User: The target is the UPF0342 protein HMPREF9703_00954, or possibly one domain of it. The site lies along its helices, and the binder is an antibody Fv.

Target sequence: MSVNIYDAANQLERDLRKTDQYKKLEEAFETLQKDDEAKALFDQFRLTQQTLQQKQMTGQEIGEDEAKQAQELSQKVGNNDVLSELIQAEQELGQMIEEINQIALKPIQELYQANQPKQPDLSVVPDEAENSEDN

Starting design: VH: EVQLVQSGAEVKKPGESLKISCKGSGYINTYDQIGWVRQMPGKGLEWMGIISLEHGRTRYSPSFQGQVTISADKSITTAYLQWSSLKASDTAMYYCARVPVSKLGVLEYWGQGTLVTVSS VL: DIVMTQTPLSSPVTLGQPASISCRSSQSLLGPLGVSDLSWLQQRPGQPPRLLIYKALWRASGVPDRFSGSGAGTDFTLKISRVEAEDVGVYYCMQSYESPWTFGGGTKVEIK

Here is the predicted structure of the unmutated complex.
């Protein structure tokens, strides 16, 4: 006899939409869409952060003026109430999603824990510490 | 305003058990996490793991999985770090730190530390 | 595991002069909203660590404005615009992008 796991997954989706965390993030995005200045600032911030990452990964230099402008932009984002609320709401939802993911993974993690080799005891002489070759 | 107060220093022998505590005072959201960080003498910081106060679920660094037990009592906003059998290599300073739910992954508030000394 | 590499290991600085500490991660820490999961911590001699900068960019409450964080993705910098005697200590970066969370090896700031 088998369980249809997707019935539970579909119920999780319905319940997720009803959480305070989801509603807070939804409202924060709605507020952003109505605030042209905050939206422009956020678009600039995301593009700047992506550009800095890309330049770092490709070895391109970041000019002194570019770095200064990026610093000023990041401070404006941190001081903007609409953007600060958006970031906090995403972080709160992110924690909830991570915890739900850990709940779903727990039975698998328990199987691997039960079949994991024992770790060596480092308080014993070195030749006993090296006998863990079957790890 | 938020403070984390850890239990006092411990001097132990190899093979003994130990449970140290980290009690929060002030407002703590029950969805906050408490992390444990080890600092061996003269060394840097090592993340040991975290626990969610609301549901008691833990995540461990692989280096500490099976070596310690992290637990919590949310009714008194207290997290615990526990060894069943101490080793001399467990000699270190142990810090707890609070992760606010709004700043995921940020160890924002730190306890004063608990020095654990394990020697014959 | 994400490896965090700090440079320099030691930064002797004349009082009142700037200090700059670098941290590099072995993979990007950049999240979907453009926020990097990087913290800077200060540990004064004999004291617990203290949060200075969260999410690479923003000062924690009570941190003086002479401290600033910058960078995105893989390369991050902590700057102290004018080092004061109370700034002596070891500075750590930490990533929280993925488990296990990992620290840099630390940078000792001292007055020469």
């Amino acid at each position: 006899m088998s369980v249809n796991i997707y019935d539970a997954a579909n119920q999780l989706e319905r319940d997720l939409r009803k959480t305070d965390q989801y509603k807070k993030l939804e409202e924060a995005f709605e507020t952003l869409q109505k605030d042209d200045e905050a939206k422009a600032l956020f678009d600039q911030f995301r593009l700047t952060q992506q550009t800095l990452q890309q330049k770092q990964m490709t070895g391109q230099e970041i000019g002194e003026d570019e770095a200064k402008q990026a610093q000023e932009l990041s401070q404006k984002v941190g001081n903007n109430d609409v953007l600060s609320e958006l970031i906090q709401a995403e972080q709160e939802l992110g924690q909830m999603i991570e915890e739900i993911n850990q709940i779903a993974l727990k039975p698998i993690q328990e199987l691997y824990q039960a079949n994991q080799p024992k770790q060596p005891d480092l308080s014993v002489v070195p030749d006993e510490a090296e006998n863990s070759e079957d790890n | 305003e938020v403070q984390l107060v850890q239990s006092g220093a411990e001097v132990k022998k190899p093979g003994e058990s130990l449970k140290i505590s980290c009690k929060g005072s002030g407002y703590i959201n029950t969805y906050d996490q408490i992390g444990w960080v080890r600092q061996m003498p003269g060394k840097g910081l090592e993340w040991m793991g975290i626990i969610s106060l609301e549901h008691g679920r833990t995540r461990y660094s692989p280096s500490f999985q099976g070596q310690v037990t992290i637990s919590a009592d949310k009714s008194i906003t207290t997290a615990y770090l526990q060894w069943s059998s101490l080793k001399a290599s467990d000699t270190a300073m142990y810090y707890c730190a609070r992760v606010p739910v709004s700043k995921l992954g940020v160890l924002e508030y730190w306890g004063q530390g608990t020095l654990v000394t394990v020697s014959s | 595991d994400i490896v965090m590499t700090q440079t320099p290991l030691s930064s002797p600085v004349t009082l009142g002069q700037p200090a700059s500490i670098s941290c590099r991660s072995s993979q990007s820490l950049l999240g979907p909203l453009g926020v990097s999961d990087l913290s800077w911590l200060q540990q004064r001699p004999g004291q617990p660590p203290r949060l200075l900068i969260y999410k690479a960019l923003w000062r924690a409450s009570g941190v003086p404005d002479r401290f600033s964080g910058s960078g995105a993705g893989t390369d991050f910098t902590l700057k102290i615009s004018r080092v004061e005697a109370e700034d002596v200590g070891v500075y750590y970066c930490m990533q929280s992008y993925e488990s296990p969370w990992t620290f840099g090896g630390g940078t000792k700031v001292e007055i020469k």

How do they meet?

Reply: The antibody covers a surface rich in glutamine and glutamate, with hydrophobic residues such as Phe42, Phe45 and Ile87. All structures and outcomes here are computed predictions, not measurements. Binder residues are marked HC (heavy chain) or LC (light chain), and unmarked residues belong to the target. Numbering runs sequentially along each chain. Each trial is compared with the parent, the best design so far.

User: Is HC Gln33→Ile/LC Gly34→Ala predicted to improve on the parent?

Reply: No, it is a large step backward. In the parent, HC Gln33 rests against Gln95, and LC Gly34 grazes Phe45 and Gln49. The variant cannot be placed reliably. Losing a polar partner for Gln95 or crowding the glycine's position could be responsible, but neither swap is tested alone.

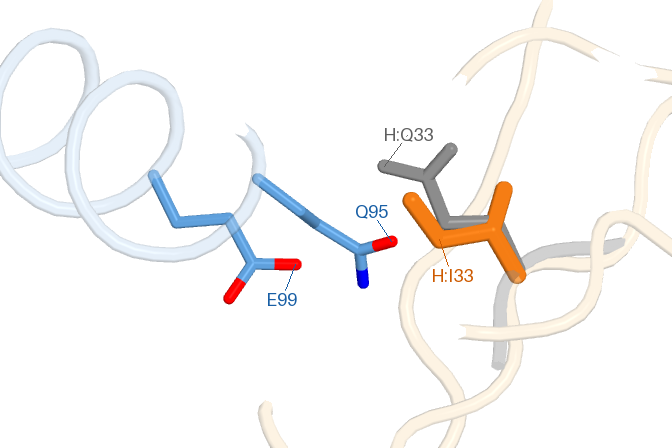
HC Gln33→Ile is overlaid on the parent's pose near Gln95 and Glu99, with the old side chain gray, the new one orange and target residues blue. In every panel, a dashed line is a polar contact in that particular model; only those that persist from model to model count as bonds in the text.

User: With HC Val101→Leu, does the binder become less sticky?

Reply: Yes, it is predicted to be less sticky. Both side chains touch Glu92, but with leucine, HC Gln33 loses contact with Gln95, HC Ser52 loses its hydrogen bond to Glu99, and LC Leu57 loses its backbone hydrogen bond to Gln75. The longer side chain may nudge the interface out of alignment.

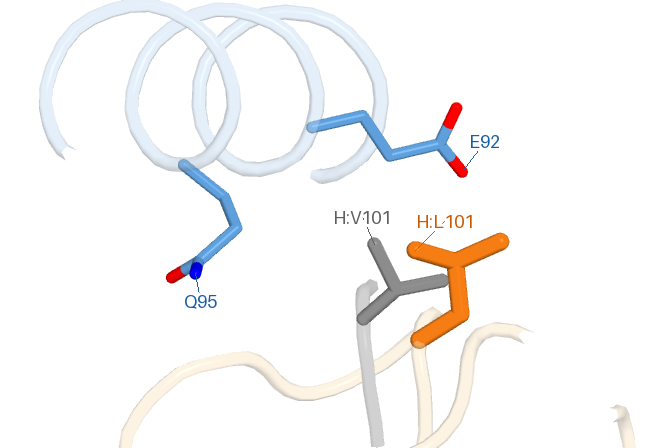
HC Val101→Leu is shown with Glu92 and Gln95.

User: What happens to affinity with HC Arg59→Asn/LC Pro32→Trp?

Reply: Predicted affinity falls. HC Arg59 forms a salt bridge with Glu98 and touches Gln102, whereas asparagine reaches only Gln102. LC Trp32 keeps proline's backbone hydrogen bond to Arg46 and adds packing against Glu90. The lost charge pair is a plausible cause, though the tryptophan may contribute.

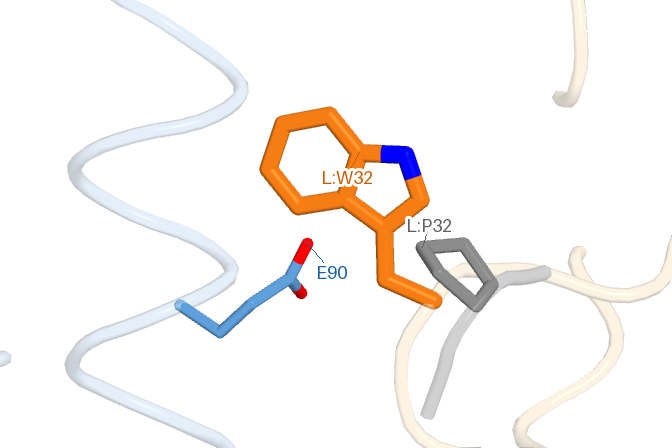
LC Pro32→Trp is shown beside Glu90.

User: Would LC Leu33→Lys hurt the binder's grip?

Reply: Yes, it is expected to weaken binding greatly. LC Leu33 lies against Phe42 and Glu90, and with lysine no dependable pose emerges. Although Glu90 offers an opposite charge, the spot beside Phe42 seems to need a nonpolar side chain.

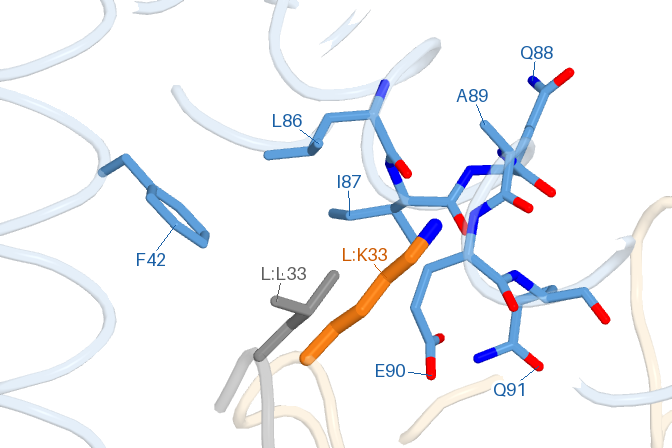
LC Leu33→Lys is overlaid on the parent's pose near Phe42, Leu86, Ile87 and Glu90.

User: Is HC Lys103→Ser/LC Val35→Leu an improvement?

Reply: No, the prediction is much worse. HC Lys103 only brushes Gln91 in the parent, while LC Val35 sits against Ile87. Leucine might overfill that space, but the variant's placement is uncertain and the two effects cannot be separated.

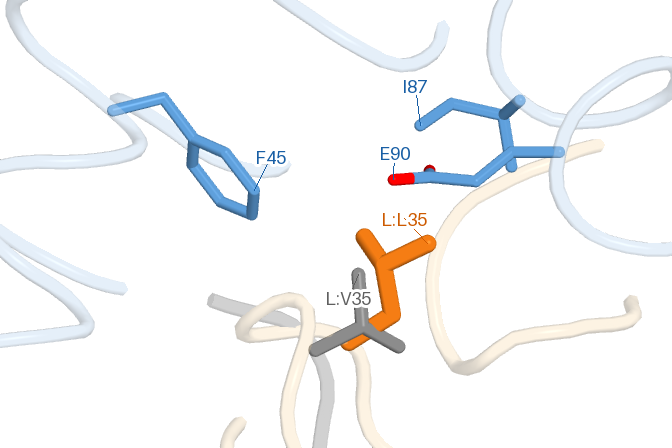
LC Val35→Leu is shown with Phe45, Ile87 and Glu90.

User: Does HC Arg57→Val/LC Leu30→Met make the binder less sticky?

Reply: No, it is predicted to become far stickier, and both swaps enter the new parent. HC Arg57 touches Ile103 but holds its positive charge close to Lys106. Valine removes that likely repulsion and fits against Glu99, Gln102 and Ile103. At LC position 30, the flexible methionine keeps leucine's contact with Gln53 and trades Gln50 for Gln49. Elsewhere, HC Leu104 gains contact with Glu98, and LC Thr74 loses a backbone hydrogen bond to Gln56. Charge relief is an appealing explanation, but neither swap can be credited alone.

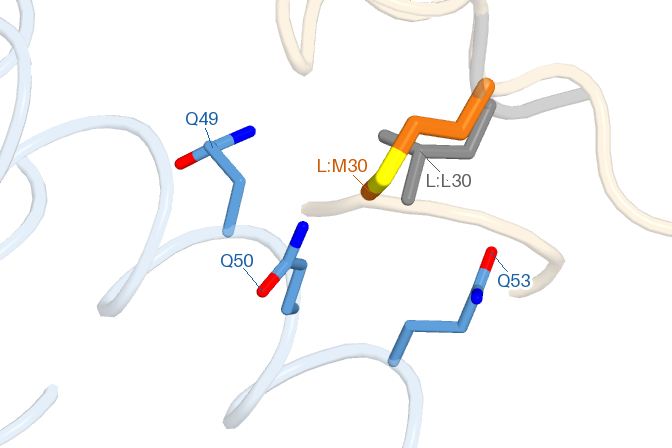
LC Leu30→Met is shown with Gln49, Gln50 and Gln53.

User: What does HC Ser102→Thr do to affinity?

Reply: Computed affinity holds about steady, so the parent keeps serine. Threonine preserves the contact with Gln88 and also reaches Glu92, while LC Trp58 picks up Val77. These extra contacts bring no clear benefit.

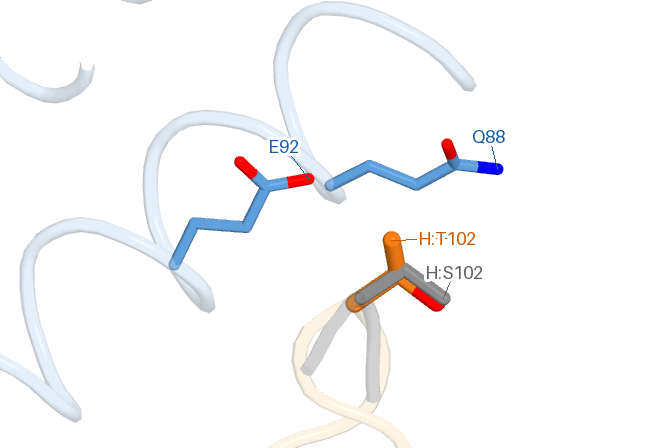
HC Ser102→Thr is shown with Gln88 and Glu92.

User: Would HC Arg59→Tyr loosen the grip?

Reply: Yes, modelled binding weakens sharply. Tyrosine touches Glu98 and Gln102 but cannot replace arginine's salt bridge to Glu98. The pose shifts: HC Ser102 leaves Gln88, and HC Leu104 loses both its backbone hydrogen bond to Gln91 and its contact with Glu98. Together with the asparagine variant, this suggests that the positive charge matters here.

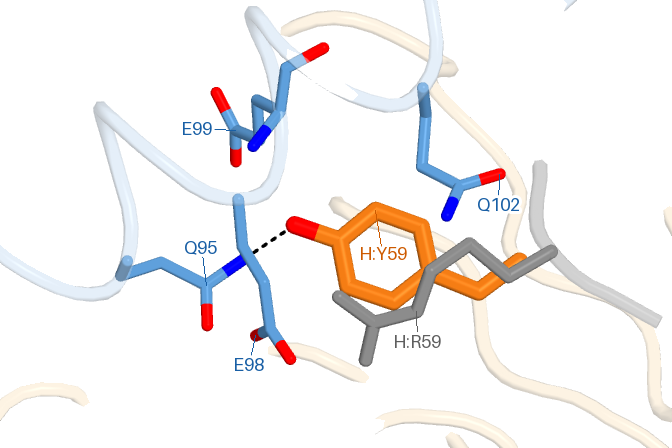
HC Arg59→Tyr is shown with Gln95, Glu98, Glu99 and Gln102.

User: Does LC Leu33→Asp improve on the parent?

Reply: No, it is a major predicted setback. In this parent, LC Leu33 nestles among Phe42, Leu86, Ile87 and Glu90. The aspartate variant has no trustworthy pose, probably because it brings a negative charge into a greasy patch beside a glutamate.

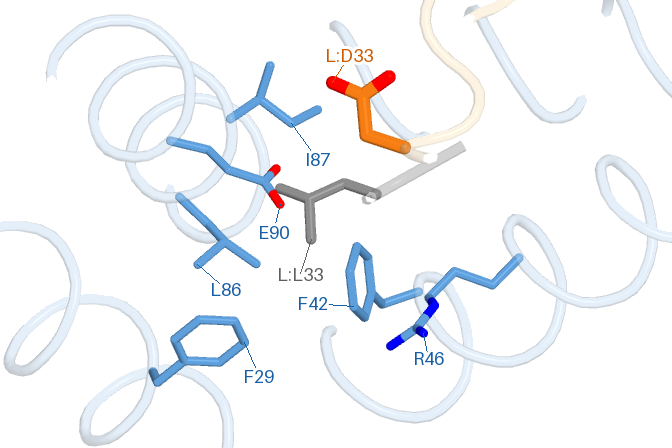
LC Leu33→Asp is shown with residues including Phe42, Leu86, Ile87 and Glu90.

User: Is the binder less sticky with HC Gln33→Ser/LC Leu33→Val?

Reply: Yes, it is expected to be less sticky. HC Ser33 replaces glutamine's packing against Gln95 with a hydrogen bond, and HC Val101 regains contact with Glu92. However, LC Val33 touches only Phe42, giving up Leu86, Ile87 and Glu90. Valine may be too short to fill the patch, though the HC swap could share the blame.

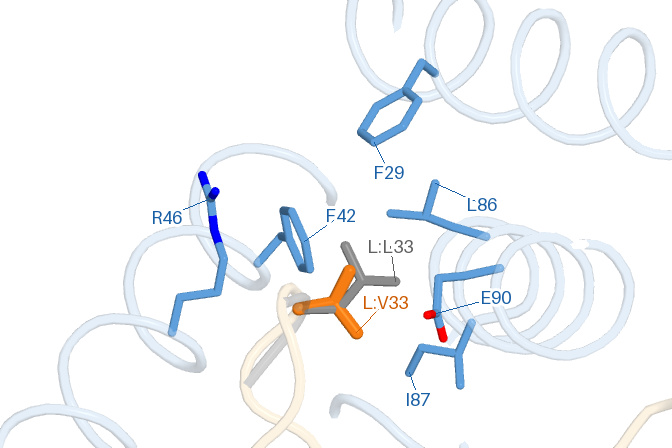
LC Leu33→Val is shown with residues including Phe42, Leu86, Ile87 and Glu90.

User: How does affinity respond to HC Ser102→Glu?

Reply: Predicted affinity is about unchanged, and the swap is not kept. Like threonine, glutamate retains Gln88 and adds contact with Glu92. Its tolerance beside another acid suggests an exposed, permissive position.

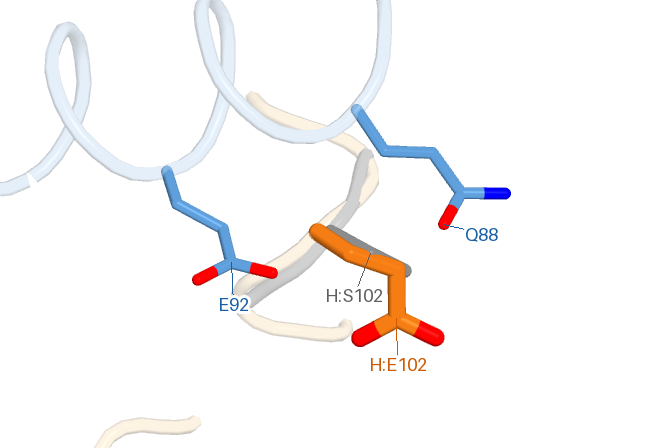
HC Ser102→Glu is shown with Gln88 and Glu92.

User: Would LC Ser28→Tyr/LC Leu33→Trp hurt the grip?

Reply: Yes, predicted binding is far weaker. The parent has a hydrogen bond from LC Ser28 to Gln53 and LC Leu33 seated in its hydrophobic patch, while the variant cannot be positioned with confidence. Tryptophan may be too bulky for the patch, and tyrosine may disrupt the hydrogen bond.

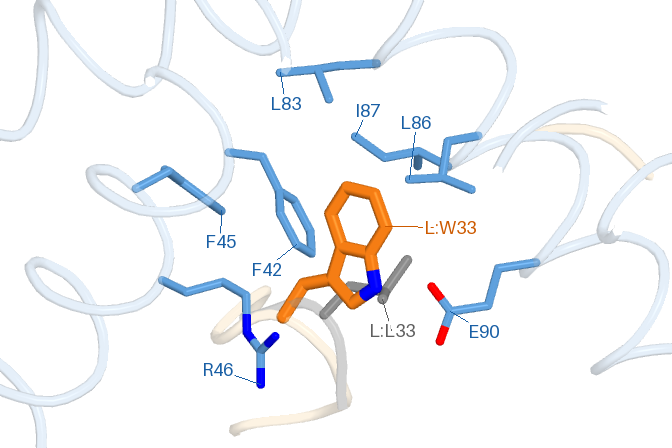
LC Leu33→Trp is shown with residues including Phe42, Phe45, Leu86 and Ile87.

User: Is HC Leu104→Arg an improvement on the parent?

Reply: Yes, it is a predicted improvement and becomes the new parent. Arginine keeps leucine's backbone hydrogen bond to Gln91 and its packing along Gln91, Gly94, Gln95 and Glu98, then adds a salt bridge to Glu98. Its long carbon stem apparently stands in for leucine while its charged tip suits the acidic helix. Elsewhere, HC Gln33 gains a hydrogen bond to Glu99, HC Val101 meets Glu92, and LC Pro32 meets Glu90.

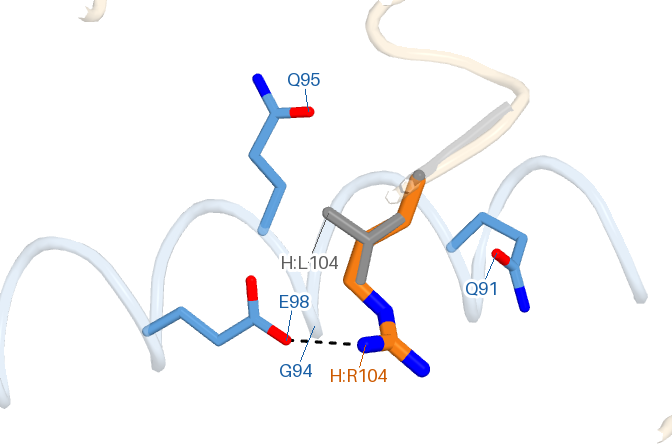
HC Leu104→Arg is shown with Gln91, Gly94, Gln95 and Glu98.

User: Does LC Ser28→Thr/LC Pro32→Arg leave the binder less sticky?

Reply: No, it is modelled as about equally sticky, so the parent stays. Threonine, which shares serine's hydroxyl group, keeps the hydrogen bond to Gln53. LC Arg32 gives up proline's contact with Glu90 and only skims Arg46, with no evident net cost.

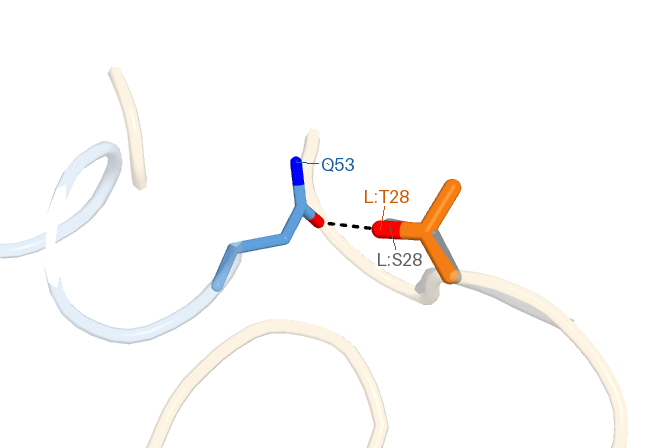
LC Ser28→Thr is shown beside Gln53.

User: What happens to affinity with HC Val101→Tyr/LC Leu33→Lys?

Reply: Predicted affinity falls steeply. The parent sets HC Val101 against Glu92 and LC Leu33 against Phe42, Leu86, Ile87 and Glu90, but the variant finds no reliable pose. The lysine swap is very damaging on its own in the earlier trial and could explain this result, leaving the tyrosine's effect unknown.

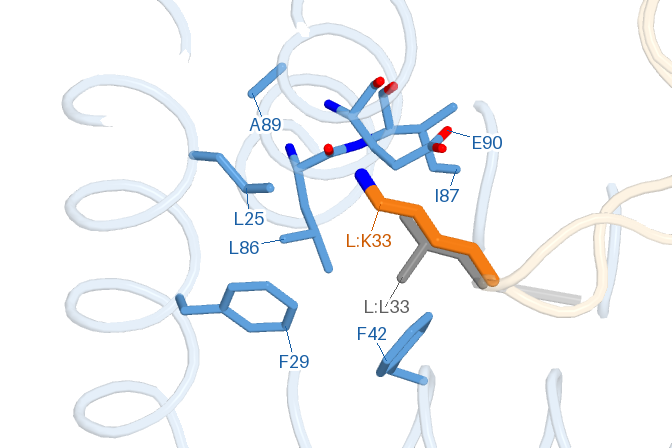
LC Leu33→Lys is overlaid on the parent's pose near Phe42, Leu86, Ile87 and Glu90.

User: Which design is best overall?

Reply: The one carrying HC Arg57→Val/HC Leu104→Arg/LC Leu30→Met. It is predicted to bind far better than the start, and its interface is modelled with confidence.

Final design: VH: EVQLVQSGAEVKKPGESLKISCKGSGYINTYDQIGWVRQMPGKGLEWMGIISLEHGVTRYSPSFQGQVTISADKSITTAYLQWSSLKASDTAMYYCARVPVSKRGVLEYWGQGTLVTVSS VL: DIVMTQTPLSSPVTLGQPASISCRSSQSLMGPLGVSDLSWLQQRPGQPPRLLIYKALWRASGVPDRFSGSGAGTDFTLKISRVEAEDVGVYYCMQSYESPWTFGGGTKVEIK

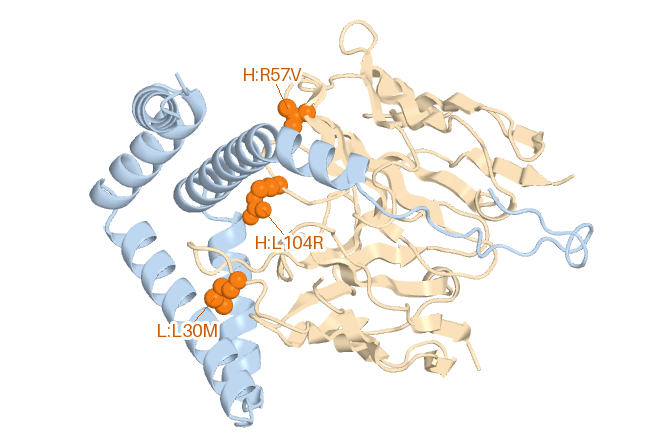
The whole final complex is shown with the target pale blue, the binder pale orange and side chains that differ from the start as orange spheres.

User: What does this target want from a binder?

Reply: The predictions favor a well-fitted hydrophobic anchor and positive charge facing Glu98. The anchor is LC Leu33, against Phe42, Leu86 and Ile87. Charged replacements there fare very badly, and smaller or bulkier ones also lose, though only paired swaps test them. The charge comes from HC Arg59 and HC Arg104. Near Lys106, by contrast, neutral HC Val57 is favored, at least together with LC Met30 against Gln49 and Gln53.

HC position 102 tolerates different polar side chains, and a small hydroxyl-bearing residue appears to suit LC position 28. LC Leu57 and LC Trp58 also contact the target around Ser74, but their preferences are untested. The predictions argue against charging LC position 33, removing HC Arg59, enlarging HC Val101 and, more tentatively, placing positive charge beside Lys106.